# Substitutions in a nanobody against a bacterial polyhydroxyalkanoic acid system protein

The target is a bacterial polyhydroxyalkanoic acid system protein: MSMHIDFPTRLPVSEAKARLQRLGEYLQAKHGIGVAWQGDEGTIRGRYLVVAIEGTVSVREGMVTFDGKDPGLLWRSKAKEYLTHKMSKYLDPAVPIDMLPSA

The starting nanobody, numbered sequentially along its chain, is: EVQLLESGGGEVQPGGSLRLSCAASGFDLSDDLMSWYRQAPGKQREWVSEILIFGGTNYAESVKGRFTISRDNAKNTLYLQMSSLRAEDTAVYYCAKSDRLDPGATPDHWGQGTLVTVKP

Predicted structure:
Amino acid sequence: MSMHIDFPTRLPVSEAKARLQRLGEYLQAKHGIGVAWQGDEGTIRGRYLVVAIEGTVSVREGMVTFDGKDPGLLWRSKAKEYLTHKMSKYLDPAVPIDMLPSA
Amino acid sequence: EVQLLESGGGEVQPGGSLRLSCAASGFDLSDDLMSWYRQAPGKQREWVSEILIFGGTNYAESVKGRFTISRDNAKNTLYLQMSSLRAEDTAVYYCAKSDRLDPGATPDHWGQGTLVTVKP
């Protein structure tokens, strides 16, 4: 079963990608979660406790899409909340990229 | 700099309720293990509850079913909703942040505490 979430954005694709790359650097440094980019798609891999984190993030005009492994009933809503919090912060055009946390 | 500021303590009758708040600054609390501890007069500080980075929660047996830990990531604030309060809950309550993310990890940063007194 997969978890699919769309995040609308008015940012240009290149800027949205740059912000998500910065988020990936932060997640790697803070939590050991890696994102490997190929074009406008990032493959996500990591672990929190015994829970494997796996998925992809795609950037296209007007939209960032996350499609990942469903972490199960106990963790699903919590993972959505965390992801939504980070996406709201990093994709907010009112926040300069230099003020977003990184590695 | 990491800062934790508790509020919401006070006097309450047995069976009453209080909501404690902990305003965090200098870090995003959604990314750390956050916890509540308490210290009654003359006793060692004891763990009360924790919330994990993806929102899972754990509670000491003595408070399970009566206390609820939660957070508001947008406000960077941790909460402890206490209900069915008893005299044994009288203590200074501390908000804490652990740099390690494992459940039960020892806190690295503490707030100043807020006093909860359960009286007739």

All structures and outcomes here are computed predictions, and real binding may differ.

## I53W and L101P

With I53W in CDR2 and L101P in CDR3, the nanobody is more likely to bind, by the model. I53 rests against target H31 and Y48. The larger tryptophan also reaches target I33 and Y82, and trades a backbone hydrogen bond to Y48 for a hydrogen bond to H31. Binder P101 largely gives up leucine's contact with target Y48, so the gain plausibly comes from W53. This variant becomes the baseline.

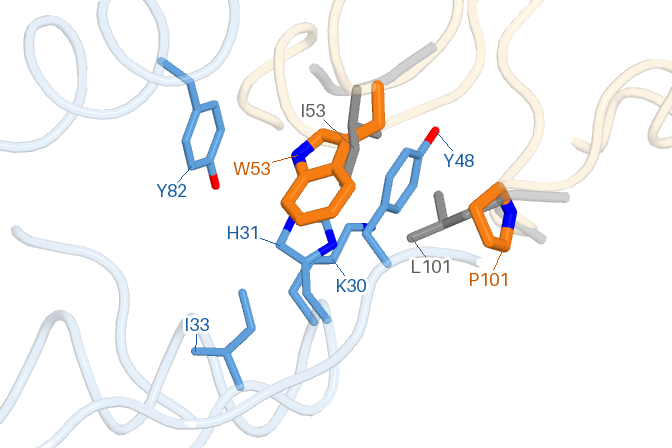
I53W and L101P near target H31, I33, Y48 and Y82, with old side chains gray, new ones orange and target residues blue. In every panel, a dashed line is a polar contact in that particular model; the text goes by what most predictions agree on, which may be fewer bonds.

## D31S and F54I

The predicted effect of D31S in CDR1 and F54I in CDR2 is strongly negative. D31 hydrogen-bonds to target Y26, H31 and Y82 and forms a salt bridge with K86, while binder F54 lies against target Y48 and W75. The variant cannot be placed reliably, perhaps because a short, neutral serine cannot sustain the aspartate's network.

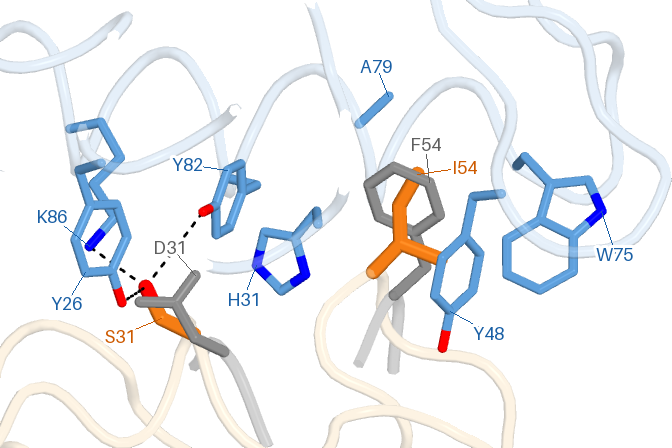
D31S and F54I with target Y26, H31, Y48, W75, Y82 and K86.

## D28L and G56L

Combining D28L in CDR1 with G56L in CDR2 makes modelled binding far less likely. Leucine cannot reproduce D28's hydrogen bond to target H85 or salt bridge to K86, and it adds bulk where binder G56 grazes target K78. No dependable complex emerges to show which matters more.

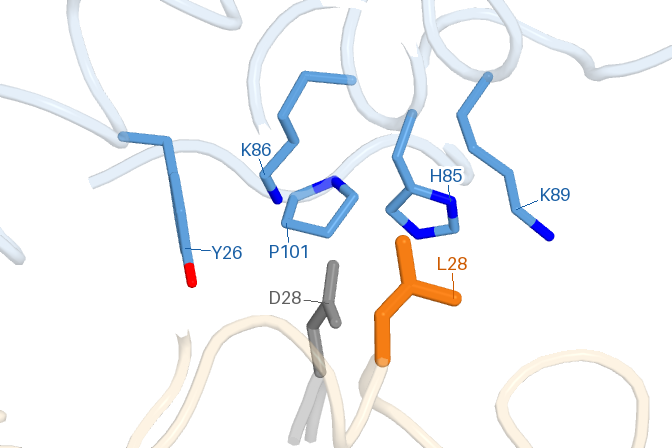
D28L beside target H85, K86 and K89.

## D31F and W53I

D31F and W53I have a large negative predicted effect. Together they remove the carboxylate that pairs with target K86 and the ring that covers target H31, Y48 and Y82. Either loss could explain why the nanobody's placement becomes uncertain.

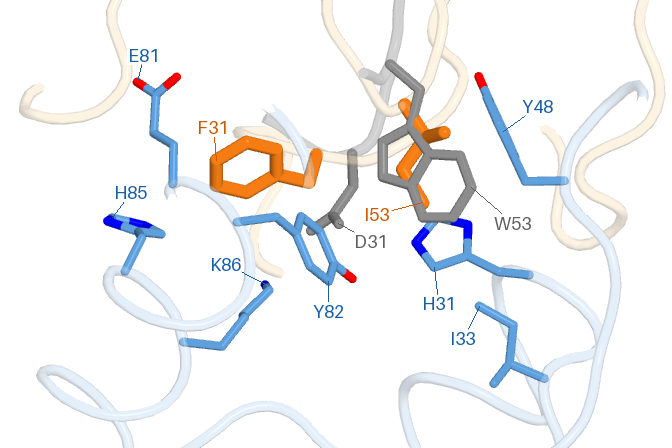
D31F and W53I among target H31, Y48, Y82 and K86.

## D31I and W53F

A variant carrying D31I and W53F is much less likely to bind, by the model. Its orientation is unresolved, which suggests that keeping an aromatic ring at binder position 53 is not enough once D31's polar contacts are gone.

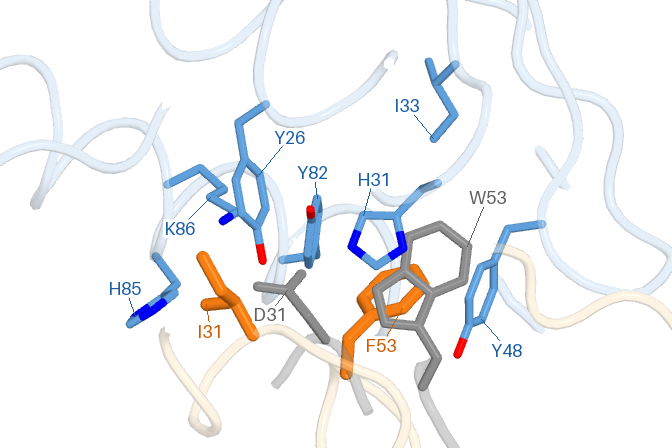
D31I and W53F near target Y26, H31, Y48 and Y82.

## S30D and F54V

For S30D in CDR1 with F54V, the predicted effect is positive. Binder D30 keeps serine's contact with target Y82 and adds a hydrogen bond to H85 and a salt bridge to K86. Binder D28 exchanges its bond to target H85 for a salt bridge to K89, and the smaller V54 still meets target Y48 and W75. An extra acid may suit this basic patch, though neither substitution is tested alone. Both enter the baseline.

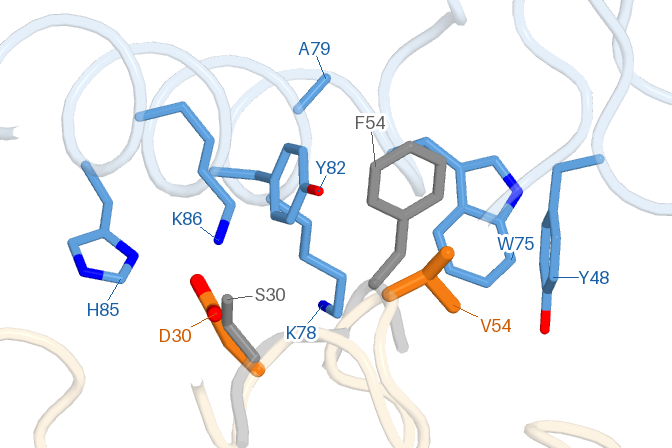
S30D and F54V with target Y48, W75, Y82, H85 and K86.

## D31M and V54F

D31M with V54F lowers the predicted likelihood of binding. Methionine lies against target Y26, L27 and K30 and makes a backbone hydrogen bond to H31, but the aspartate's salt bridge and bonds to the tyrosines disappear. Binder F54 touches the same residues as valine, so D31M is the likelier cause.

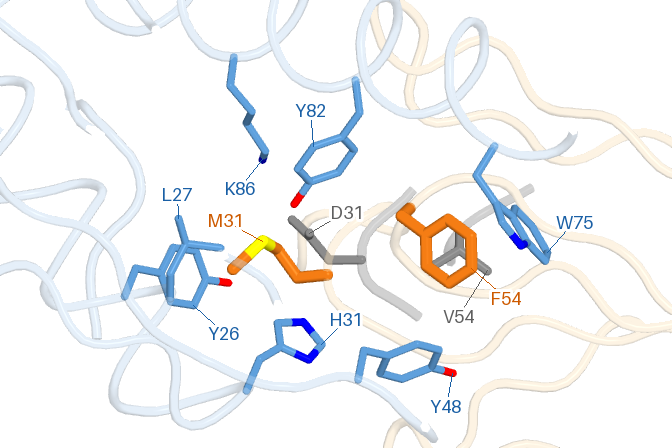
D31M and V54F near target Y26, L27, H31, Y48 and W75.

## W53I and V54F

Reverting through W53I and V54F has a strongly negative predicted effect. Binder I53 retains only target Y48, losing H31 and Y82, and binder D31 also loses its packing against target H31. Although F54 extends to target K78 and Y82, this apparently cannot replace the tryptophan's coverage.

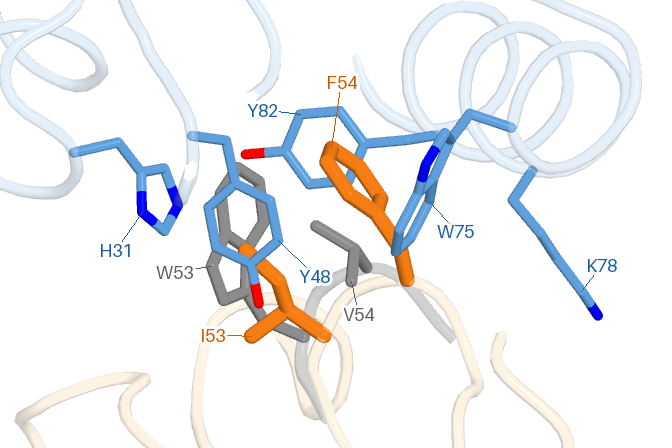
W53I and V54F among target H31, Y48, W75, K78 and Y82.

## D31Y and D99Q

By the model, D31Y with D99Q in CDR3 is far less likely to bind. No reliable complex is found. Since binder D99 only brushes target K30, the more probable cause is a bulky, neutral ring in D31's polar site.

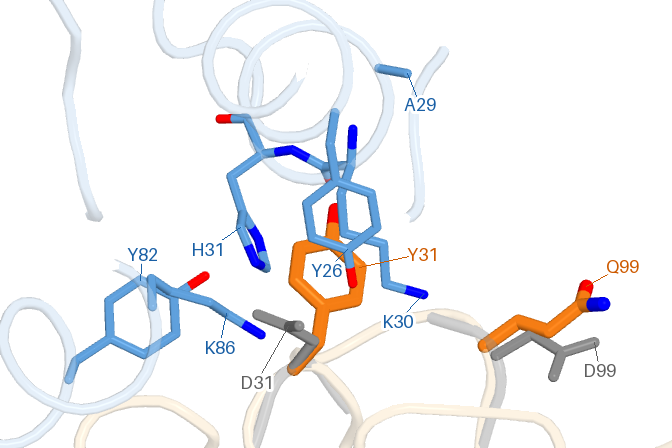
D31Y and D99Q overlaid on the baseline pose, near target Y26, K30, H31 and K86.

## D31Y and G56L

Pairing D31Y with G56L gives a large negative predicted effect, again with no trustworthy placement. The shared tyrosine points to the loss of D31's network, although leucine near target K78 may contribute.

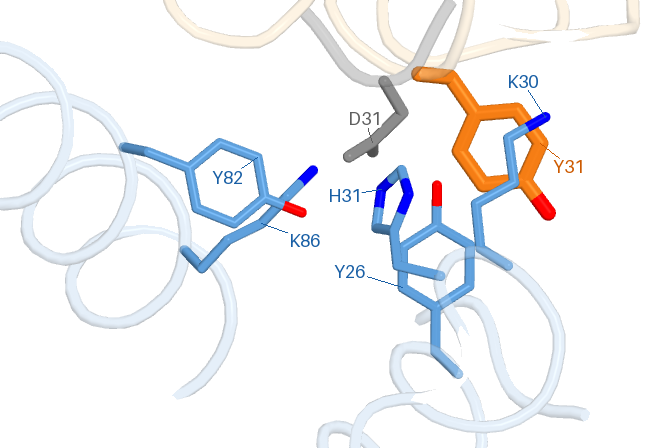
D31Y overlaid on the baseline pose, with target Y26, H31, Y82 and K86.

## D31S and G55R

D31S and the CDR2 substitution G55R leave the nanobody much less likely to bind, by the model. It adopts a different pose, in which S31 touches target Y26 and hydrogen-bonds to K86 and, through the backbone, K89. Binder G55 skims target K78, whereas R55 finds no lasting partner. Serine's new bonds seem a poor replacement for the old network.

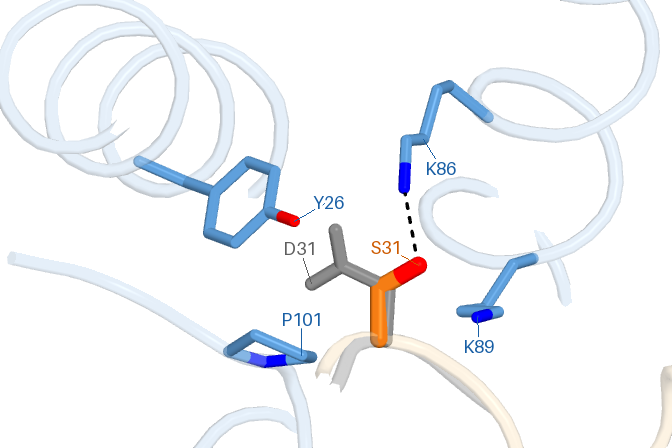
D31S near target Y26, K86 and K89, with the old binder overlaid on the new pose.

## D32S and V54W

The prediction for D32S in CDR1 with V54W is strongly negative. Serine removes the salt bridge to target K30, and tryptophan may crowd target Y48 and W75. Without a credible modelled complex, these explanations cannot be separated.

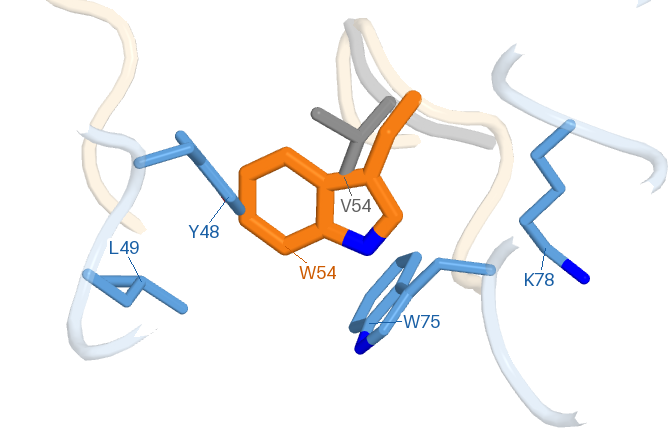
V54W overlaid on the baseline pose, beside target Y48, L49, W75 and K78.

## D30A and G56F

D30A and G56F make binding more likely, by the model. Where glycine hardly reaches the target, F56 lies against L74, W75 and K78, and neighbouring binder G55 gains a backbone hydrogen bond to K78. Binder A30 keeps target Y82 but gives up the polar links to H85 and K86, while binder D28 regains its bond to H85. The new hydrophobic contact probably outweighs any loss. The baseline takes both substitutions.

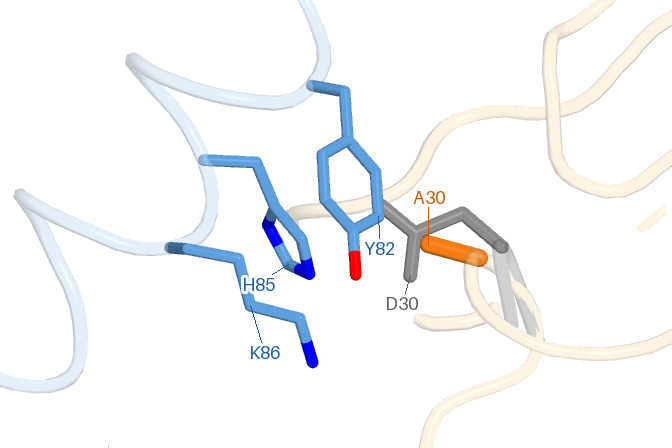
D30A beside target Y82, H85 and K86.

## A30S and G55R

With A30S and G55R, the predicted effect is sharply negative, and the pose is uncertain. Serine at binder position 30 sits against target Y82 in earlier baselines, so suspicion falls on arginine. It may repel target K78 or distort the loop where glycine bonds to that residue.

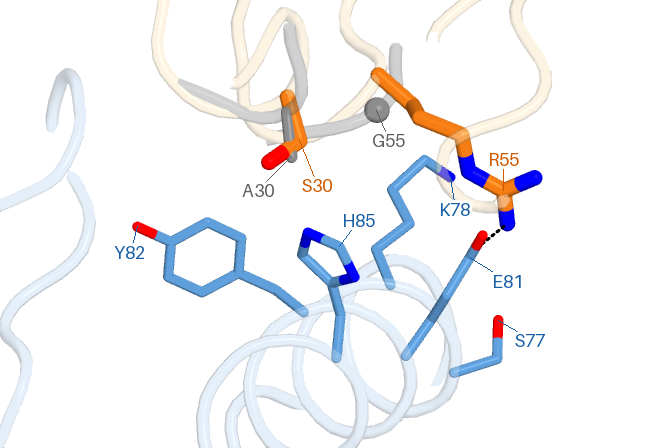
A30S and G55R near target K78, E81 and Y82.

## L52F and P101T

The model finds L52F in CDR2 with P101T far less likely to bind, and cannot settle on a placement. Both original residues make only glancing contact with target Y48, so the contacts do not explain this result.

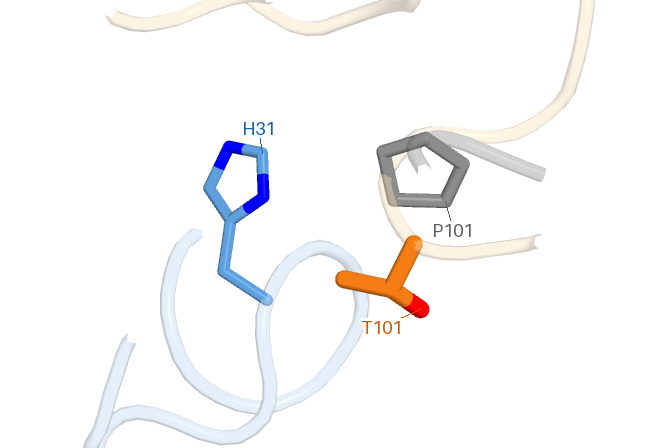
P101T with target H31.

## D32Y and N58K

D32Y and the CDR2 substitution N58K have a positive predicted effect. Tyrosine replaces the salt bridge to target K30 with a hydrogen bond and packing, while binder D31 ceases to pack there. A ring may suit the lysine's long aliphatic stem. Binder K58 has no persistent target contact, though an indirect contribution is possible. Both are carried forward.

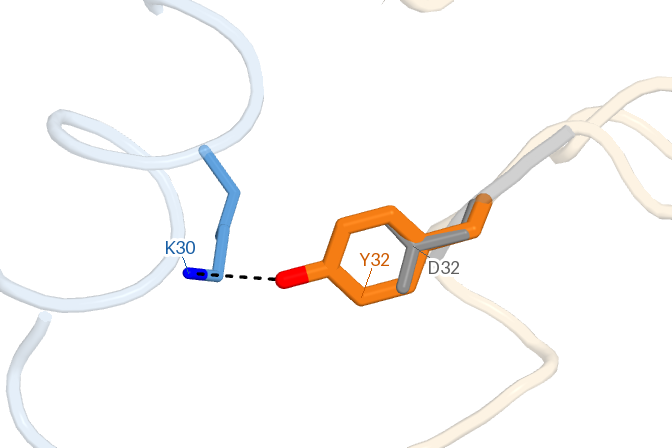
D32Y beside target K30.

## D31T and F56W

After D31T and F56W, predicted binding is much less likely. Threonine lacks the charge that pairs with target K86, and tryptophan may fit less well against target L74, W75 and K78. The complex is too uncertain to assign the cause, and the baseline stands.

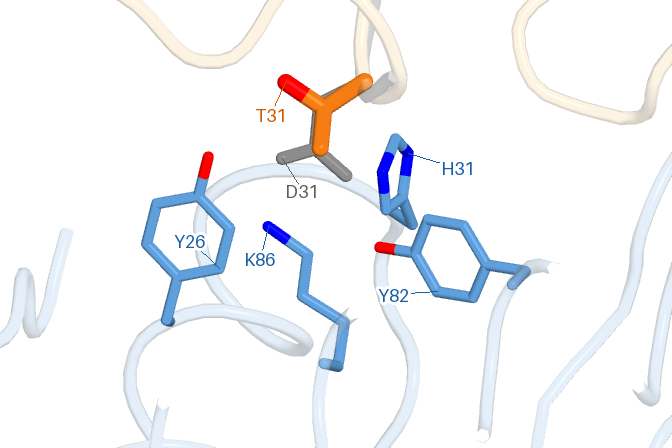
D31T overlaid on the baseline pose, among target Y26, H31, Y82 and K86.

## The final design and the target's preferences

The best design carries S30A, D32Y, I53W, F54V, G56F, N58K and L101P: EVQLLESGGGEVQPGGSLRLSCAASGFDLADYLMSWYRQAPGKQREWVSEILWVGFTKYAESVKGRFTISRDNAKNTLYLQMSSLRAEDTAVYYCAKSDRPDPGATPDHWGQGTLVTVKP

By the model, it is far more likely to bind than the starting nanobody, and its interface is predicted with confidence.

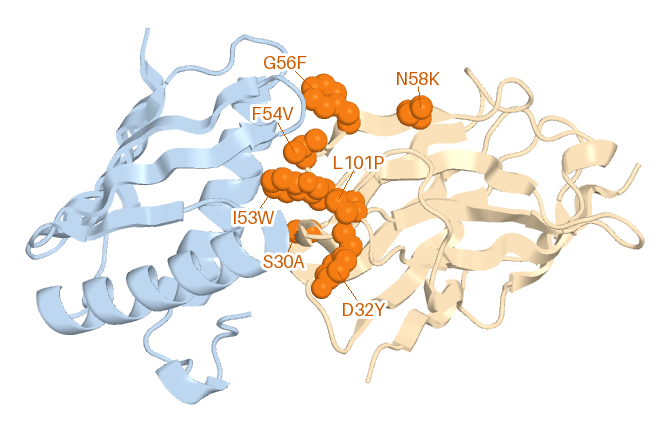
The final complex, with the target pale blue, the binder pale orange and side chains that differ from the start as orange spheres.

The predictions favor an interface carried by CDR1 and CDR2. In CDR1 they favor aspartate at 31, facing target Y26, H31, Y82 and K86, and aspartate at 28, facing target H85 and K86. Binder framework residue N73 also rests on H85. Alanine suffices at binder position 30, and tyrosine at 32 appears to suit target K30.

In CDR2 they favor hydrophobic side chains: tryptophan at 53 against target H31, Y48 and Y82, compact valine at 54 against target Y48 and W75, and phenylalanine at 56 against target L74, W75 and K78.

Because substitutions come in pairs, individual roles remain inferences. Even so, every variant that replaces binder D31, shrinks W53 or puts arginine in place of G55 fares worse, so these are the changes the predictions most consistently disfavor.